Researcher: The target is an HMA domain-containing protein from Pseudomonadota.

Target sequence: MKSLHLALAVVGTLSAFPASAAEQRINIGVGELTCPTCSYTVAAAMRGVPSVEIIDFTEGEEFGTGTYIVAFDDEATDQDMIVEAIRATGYPADIVESGDS

Starting minibinder: PLELLKELSKKDLNGFFWQAEYYFVEAAKEGDFKEMREIAELYIEVLKENFDEISKKEKLRKLGHFRFMLEENKGFSEEYEEIYLRIMEEIENQ

Folding the sequences together gives this model.
Amino acid sequence: MKSLHLALAVVGTLSAFPASAAEQRINIGVGELTCPTCSYTVAAAMRGVPSVEIIDFTEGEEFGTGTYIVAFDDEATDQDMIVEAIRATGYPADIVESGDS
Amino acid sequence: PLELLKELSKKDLNGFFWQAEYYFVEAAKEGDFKEMREIAELYIEVLKENFDEISKKEKLRKLGHFRFMLEENKGFSEEYEEIYLRIMEEIENQ
Repeated sequence: MKSLHLALAVVGTLSAFPASAAEQRINIGVGELTCPTCSYTVAAAMRGVPSVEIIDFTEGEEFGTGTYIVAFDDEATDQDMIVEAIRATGYPADIVESGDS
Repeated sequence: PLELLKELSKKDLNGFFWQAEYYFVEAAKEGDFKEMREIAELYIEVLKENFDEISKKEKLRKLGHFRFMLEENKGFSEEYEEIYLRIMEEIENQ
């Protein structure tokens, strides 16, 4: 028997949870993304860090730059682990503020 | 494209890496897993054959690109994952 009757009524009021506890989000600026697989490679490195989820990627104004929005569980992962995972692949990376652009 | 990539690897190493990466992404867009695998296998072979001629920074980048290629192919054999880890350790000890 498969769960074909997962027509669970969406409990409207409970679907709007307040902010997730433990979840953190940061913006990471990365440079030297000048090759066909560069941005994909950086993304793959971050996914190897526990709990990390890539929310968005936006190309920067300068050629070869971009900003990742990254979520993680601060009980499992320290933001420095994410930055160092990128740097370990040979790309410059820094945490940036004001990620709205 | 494998025959042209193999010839390029003997004439223009940087050109090989760029073109192999380009063709990998194109193969991935088309879901051509056979071509993706063949390109990735050549990619790591060329990196290993030319290891001493590639700077530490570029070794890290090329190895990272290979890791990405493995993940898109749902992991090759266990052999390639061991090769990745061994090369990474070697680079980090430089």

Modeller: Every structure and binding outcome here comes from a structure prediction model, and none is measured.

Researcher: What does Leu60Ile, in the binder's fourth helix, do?

Modeller: It makes the design more likely to bind, by the model. Leu60 only grazes the target's Ala88, Thr89 and Gly90, whereas Ile60 rests against Thr89. Isoleucine branches closer to the backbone, which may help it reach that threonine. The mutation becomes part of the baseline, the best design so far.

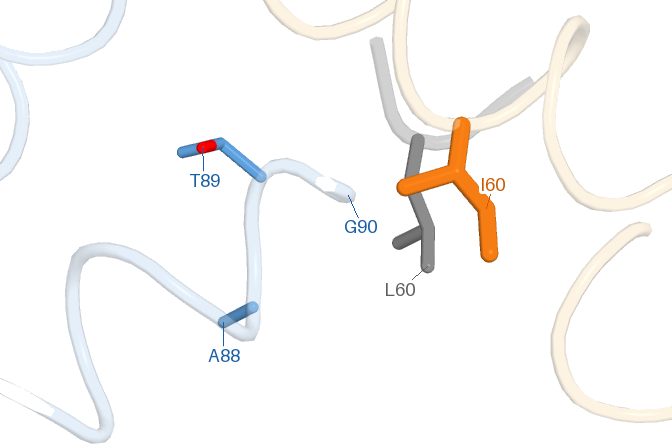
Leu60Ile beside target Ala88, Thr89 and Gly90, with the old side chain gray, the new one orange and target residues blue. Each close-up shows one of several predicted models, with close polar atoms joined by dashes; the discussion ignores those that don't recur across predictions.

Researcher: How does Glu21Tyr + His65Tyr fare, in the second and fourth helices?

Modeller: Predicted binding becomes far less likely. In the baseline, Glu21 lies against target Cys35, Pro36 and Thr37 and hydrogen bonds to Thr37, while His65 hydrogen bonds to target Thr37, Thr41 and Tyr91. The variant cannot be placed reliably on the target. The tyrosines may crowd this patch, but this step cannot separate their effects.

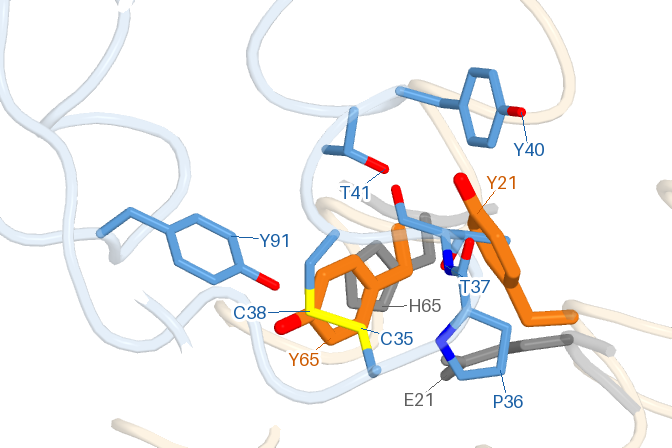
Glu21Tyr + His65Tyr laid onto the earlier pose, near target Pro36, Thr37, Thr41 and Tyr91.

Researcher: And His65Tyr alone?

Modeller: That too is far less likely to bind, by the model. Besides its hydrogen bonds, the binder's histidine nestles against target Cys35 and Cys38. Tyrosine yields no dependable complex, perhaps because its longer ring cannot fit the same space.

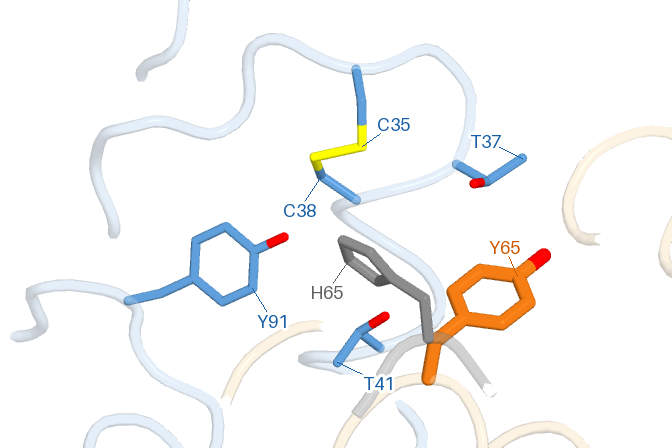
His65Tyr with target Cys35, Thr37, Cys38, Thr41 and Tyr91.

Researcher: What about Arg61Pro + Glu71Leu, both in the fourth helix?

Modeller: The modelled chance of binding falls sharply. Binder Arg61 forms a salt bridge with target Glu32, hydrogen bonds to the Gly90 backbone and leans on Tyr91, while Glu71 scarcely reaches target Ala44. The variant's position is uncertain. Proline lacks arginine's reach and can distort a helix, making it the likelier culprit, though it is not tested alone.

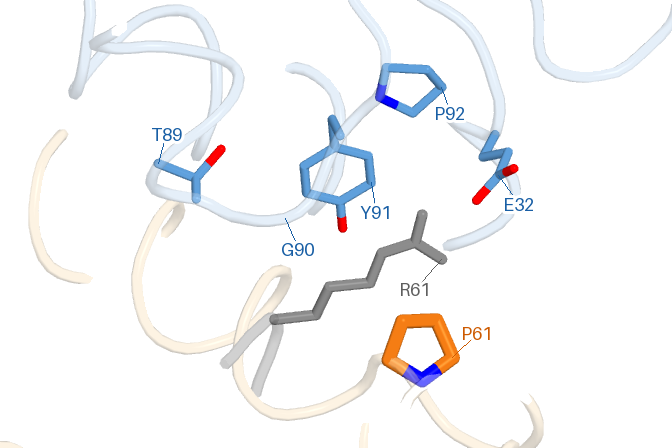
Arg61Pro laid onto the earlier pose, near target Glu32, Gly90 and Tyr91.

Researcher: What happens with Glu21Asn + Ile60His?

Modeller: The model rates binding much less likely and finds no convincing arrangement. Asparagine is shorter than the glutamate that reaches target Thr37, and histidine puts a polar ring where isoleucine meets target Thr89. Either could be responsible.

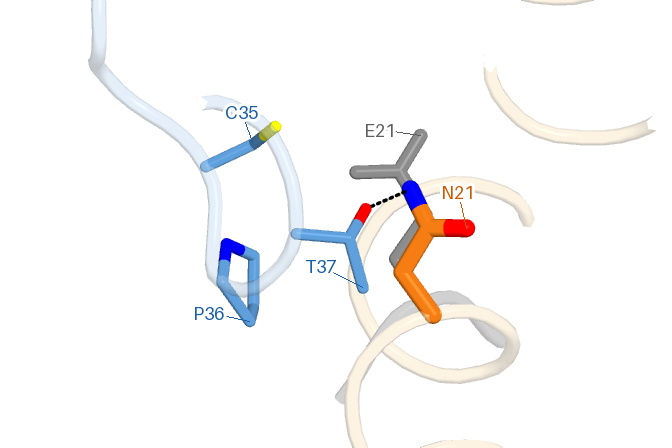
Glu21Asn with target Cys35, Pro36 and Thr37.

Researcher: And Lys57Arg + His65Glu, along the fourth helix?

Modeller: This pair is less likely to bind, by the model. Arg57 preserves lysine's salt bridge to target Glu32. Glu65 still hydrogen bonds to target Thr37, Thr41 and Tyr91, but loses histidine's packing against Cys35, Cys38 and Tyr91. Elsewhere, binder Phe68 gains contact with target Thr41, and binder Trp18 leaves Cys35. Lost packing or a partly buried charge could be the cost, though Arg57 may contribute.

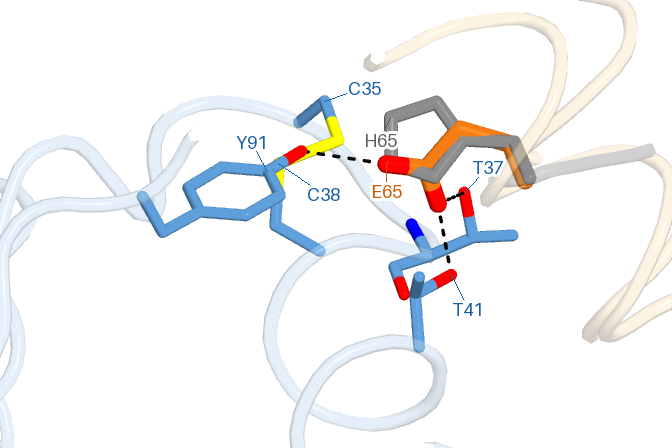
His65Glu among target Cys35, Thr37, Cys38, Thr41 and Tyr91.

Researcher: What does Trp18Tyr + His65Trp give?

Modeller: A large drop in the predicted likelihood of binding. Trp18, on the binder's second helix, covers target Cys35 and Pro36, and tyrosine offers less surface for that. At 65, tryptophan is much bulkier than the histidine beside target Thr37 and Thr41. With no reliable complex, both explanations remain guesses.

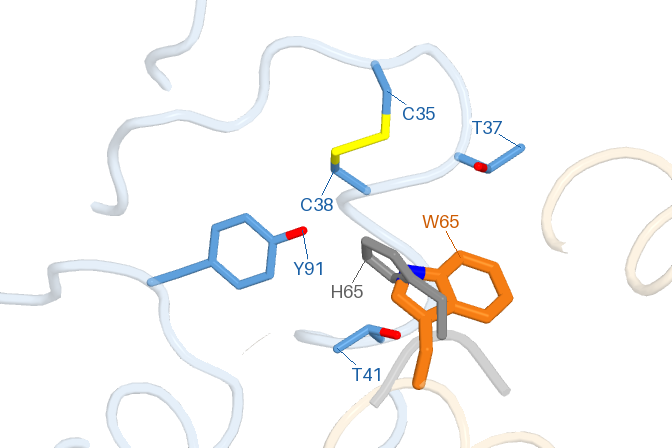
His65Trp with target Cys35, Thr37, Cys38, Thr41 and Tyr91.

Researcher: How about Val25Leu + His65Tyr?

Modeller: Binding is again far less likely in the prediction, with no trustworthy placement. Val25, in the binder's second helix, rests on target Tyr40 in the baseline. Since His65Tyr causes a large loss by itself, this step says little about leucine.

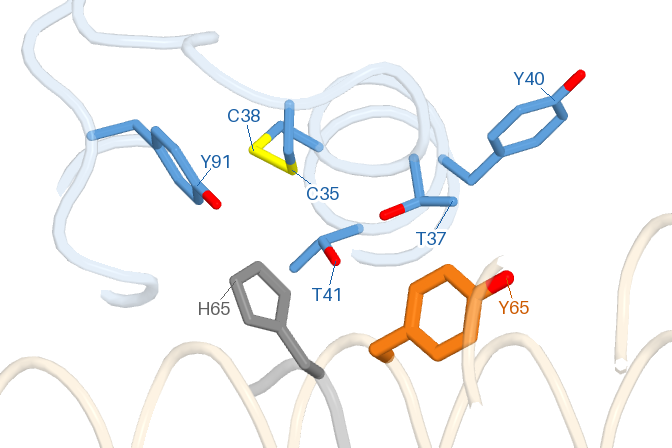
His65Tyr near target Thr37, Cys38, Tyr40, Thr41 and Tyr91.

Researcher: What does Glu21Thr do on its own?

Modeller: It leaves the design far less likely to bind, by the model. Thr21 still touches target Thr37, but loses the hydrogen bond to it and the contacts with Cys35 and Pro36. Binder Tyr22, Val25 and His65 also part from target Pro36, Tyr40 and Cys35, respectively, although Phe68 gains Thr41. A short, branched side chain seems unable to hold this part of the interface together.

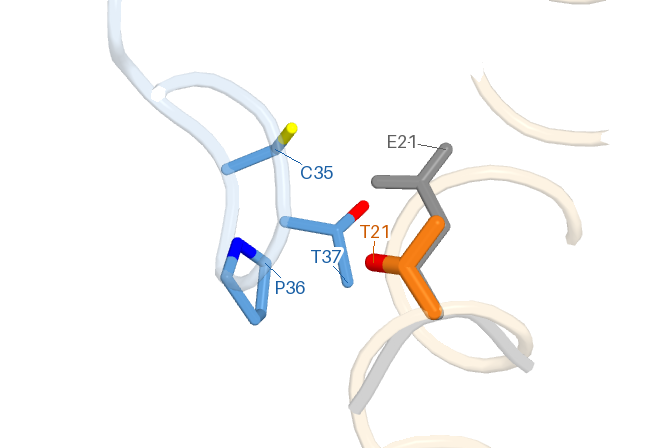
Glu21Thr beside target Cys35, Pro36 and Thr37.

Researcher: And Arg61His?

Modeller: The computed chance of binding drops steeply. His61 keeps the hydrogen bond to the target's Gly90 backbone and still lies against Gly90 and Tyr91, but it no longer reaches Glu32. Binder Trp18 also loses target Cys35. This suggests that position 61 needs to engage Glu32 as well as the Gly90 loop.

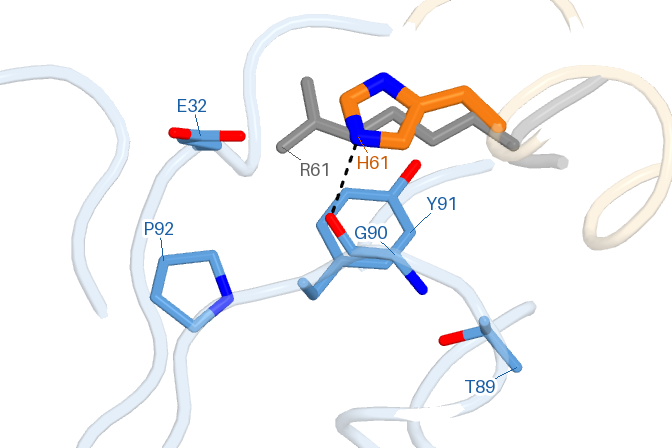
Arg61His with target Glu32, Thr89, Gly90 and Tyr91.

Researcher: What comes of His65Ser?

Modeller: The design is about as likely to bind as before, by the model. Of histidine's contacts, serine keeps only the hydrogen bond to target Thr37, while binder Glu21 gains a bond to that residue's backbone. Apparently a small polar side chain can serve here without filling the space. The baseline still carries only Leu60Ile.

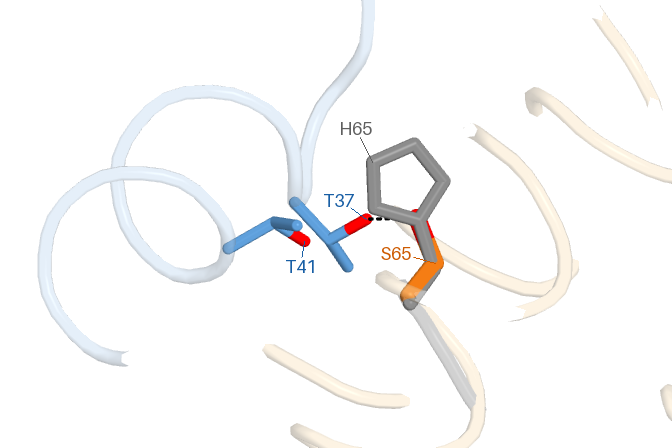
His65Ser near target Thr37 and Thr41, with the old binder laid onto the new pose.

Researcher: What about Glu21Gln + Arg61Gln?

Modeller: Together they make predicted binding more likely. Gln21 keeps glutamate's contacts with target Cys35, Pro36 and Thr37 and adds a hydrogen bond to the Thr37 backbone. Gln61 trades the salt bridge to target Glu32 for a hydrogen bond, keeping the Gly90 backbone bond and the packing against Gly90 and Tyr91. Binder His65 meanwhile loses Cys35 and Thr37. Glutamine is long and both donates and accepts hydrogen bonds, which may suit both sites, but neither mutation can be credited alone. Both join the baseline.

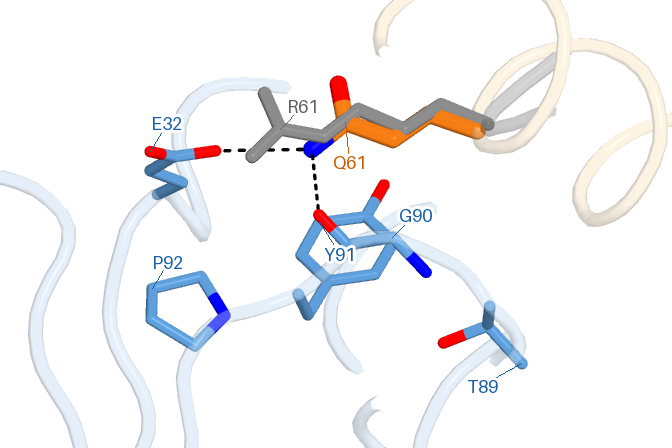
Arg61Gln with target Glu32, Thr89, Gly90 and Tyr91.

Researcher: How does Tyr22Lys + His65Asn compare with that baseline?

Modeller: It is less likely to bind, by the model. Lys22, in the second helix, touches target Pro36 as tyrosine does. Asn65 hydrogen bonds to target Thr37, Thr41 and Tyr91, where histidine now rests on Thr41 and bonds to Tyr91. These contacts do not explain the decline.

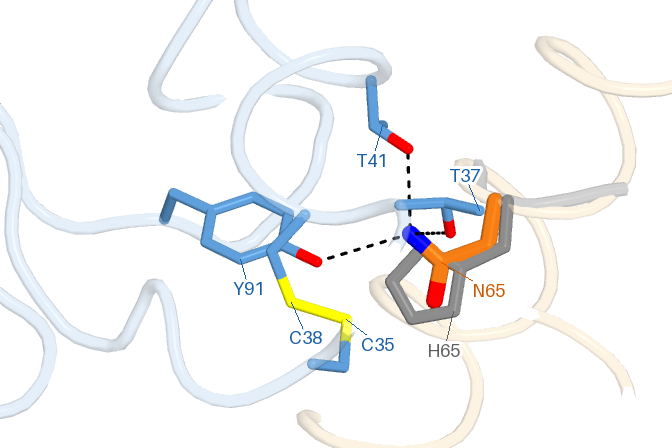
His65Asn near target Thr37, Thr41 and Tyr91, with the old binder laid onto the new pose.

Researcher: And His65Val?

Modeller: The model makes binding far less likely and settles on no clear complex. Valine's side chain cannot replace histidine's hydrogen bond to target Tyr91, and its branching is less favorable in a helix. Since valine is small, excess bulk is probably not the only hazard at this position.

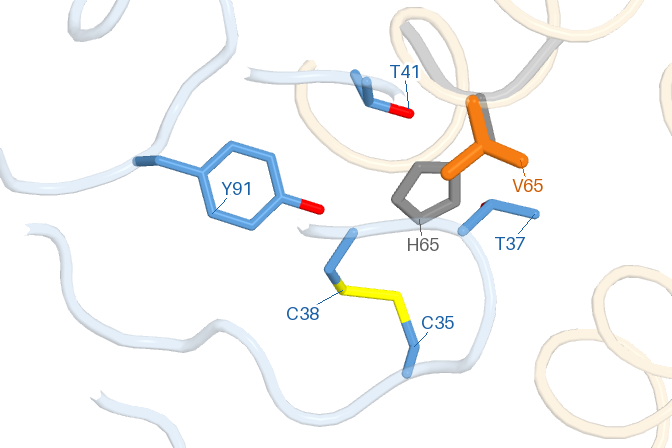
His65Val laid onto the earlier pose, near target Thr37, Thr41 and Tyr91.

Researcher: What does Gln21Asp + His65Asn do?

Modeller: It greatly lowers the predicted likelihood of binding. Asp21 still meets target Cys35, Pro36 and Thr37 and hydrogen bonds to Thr37, but the bond to the backbone is gone. Asn65 again bonds to target Thr37, Thr41 and Tyr91. Aspartate's shorter reach and lack of a donor may matter, though this step alone cannot show it.

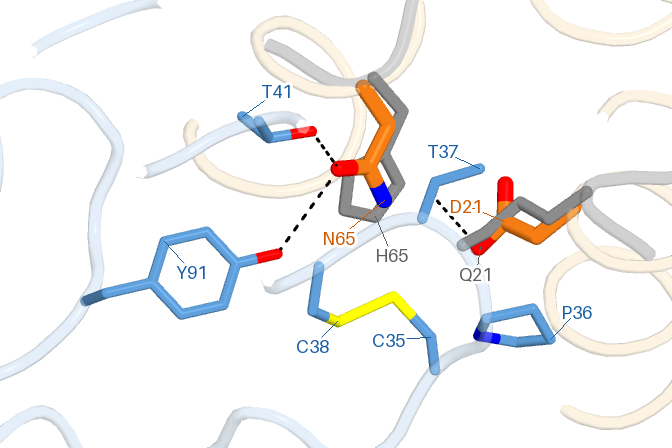
Gln21Asp + His65Asn with target Cys35, Pro36, Thr37, Thr41 and Tyr91.

Researcher: How about Gln21Leu + His65Phe?

Modeller: That variant is much less likely to bind, by the model, and its placement is unresolved. Neither new side chain can make the hydrogen bonds that Gln21 and His65 offer target Thr37 and Tyr91. Covering polar groups without giving them partners is a plausible penalty.

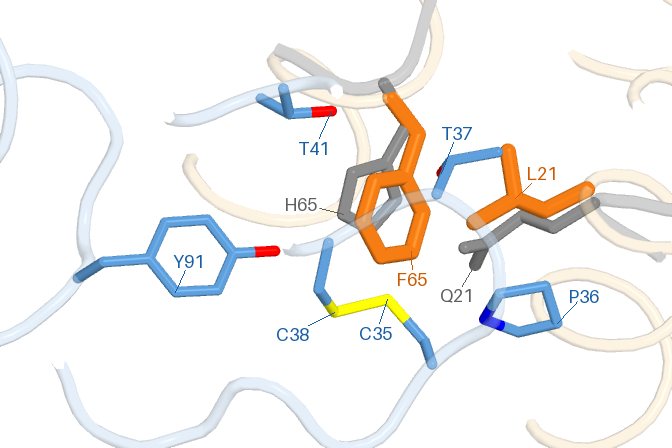
Gln21Leu + His65Phe laid onto the earlier pose, near target Pro36, Thr37, Thr41 and Tyr91.

Researcher: And Val25Ile + His65Asp?

Modeller: Predicted binding is far less likely. Ile25 keeps valine's contact with target Tyr40 and also reaches Thr37. Asp65 hydrogen bonds to target Thr41 and Tyr91 without histidine's packing, and binder Gln21 loses its bond to the Thr37 backbone. As with Glu65, an acid may be unwelcome here, but both acids come paired with another mutation.

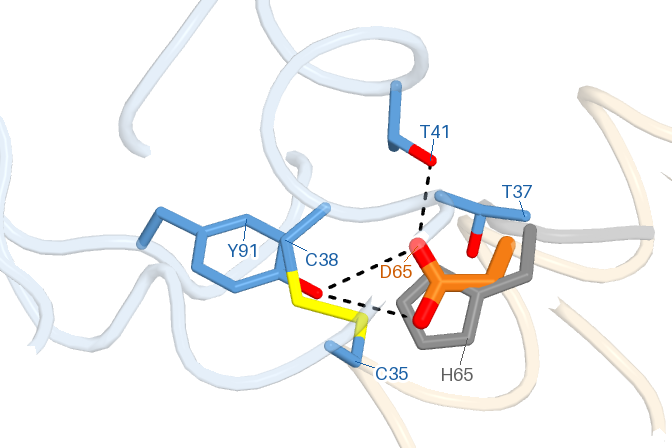
His65Asp among target Cys35, Thr37, Cys38, Thr41 and Tyr91.

Researcher: What does His65Asn do by itself?

Modeller: The modelled chance of binding is essentially unchanged, so the baseline keeps histidine. Asparagine gives up the packing against target Thr41 but hydrogen bonds to Thr37, Thr41 and Tyr91, apparently an even trade. That points to Tyr22Lys and Gln21Asp as the sources of the earlier losses, at least alongside Asn65.

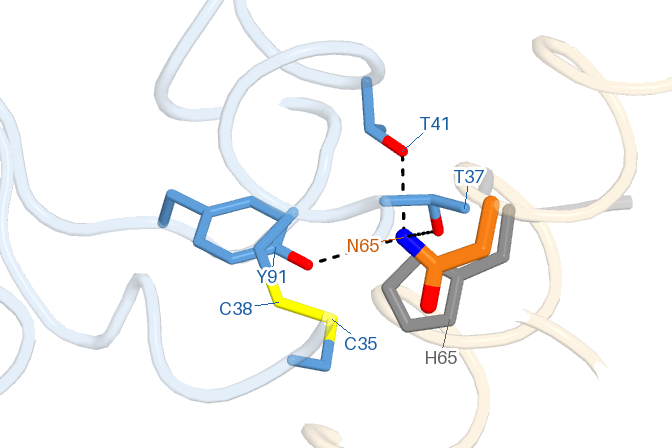
His65Asn with target Cys35, Thr37, Cys38, Thr41 and Tyr91.

Researcher: What about Ile60Leu + Gly64Ala, a turn apart in the fourth helix?

Modeller: The design becomes more likely to bind, by the model. The restored Leu60 lies against target Gly90 instead of Thr89. Ala64 now meets Thr89, where glycine only brushes target Thr41, and binder Gln61 gains a backbone-to-backbone hydrogen bond with Thr89. Alanine may fill a small gap and steady the helix, freeing position 60 to sit by Gly90, but the mutations are not tested separately on this baseline. Both are kept.

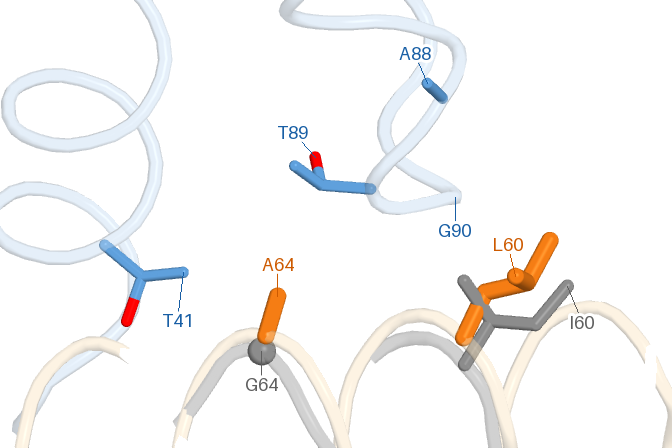
Ile60Leu + Gly64Ala beside target Thr41, Ala88, Thr89 and Gly90.

Researcher: Which design is best overall?

Modeller: The one from that step, which by the model is far more likely to bind than the starting design and has a confidently predicted interface. With position 60 back to leucine, its net change is Glu21Gln + Arg61Gln + Gly64Ala.

Final sequence: PLELLKELSKKDLNGFFWQAQYYFVEAAKEGDFKEMREIAELYIEVLKENFDEISKKEKLQKLAHFRFMLEENKGFSEEYEEIYLRIMEEIENQ

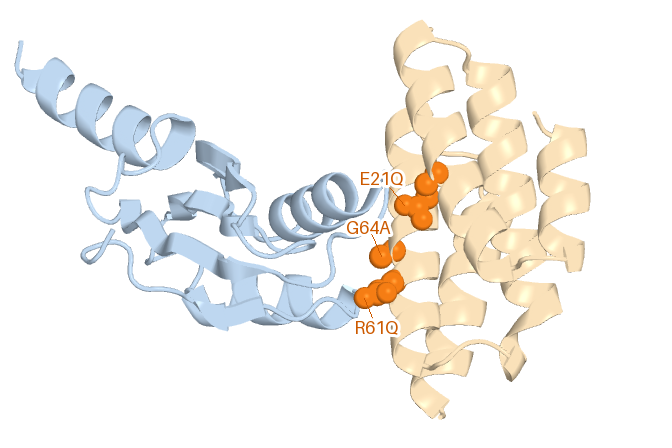
The whole final complex, with the target pale blue, the binder pale orange and side chains that differ from the start as orange spheres.

Researcher: So what does this target want from a binder?

Modeller: The predictions favor a polar center with nonpolar packing around it. At binder positions 21 and 61 they favor long side chains that hydrogen bond, with the glutamine pair doing best. Gln21 engages both the side chain and the backbone of target Thr37, while Gln61 spans target Glu32 and the Gly90 backbone. Position 65, facing target Thr41 and Tyr91, suits a compact, uncharged polar residue: histidine, with serine and asparagine each about as good where tried.

Around that center, binder Leu60 and Ala64 together cover target Gly90 and Thr89. Binder Trp18 lies over target Cys35 and Pro36 and bonds to the Thr34 backbone, binder Phe68 rests on target Thr37, Tyr40 and Thr41, and binder Lys57 forms a salt bridge with target Glu32. Trp18, Phe68 and Lys57 are never changed alone, so the case for them rests on their modelled contacts.

The predictions most clearly disfavor threonine at 21, histidine at 61, and tyrosine or valine at 65. Paired mutations also argue against aspartate at 21 and lysine at 22 and, less certainly, against proline at 61 and acids or other large aromatic rings at 65.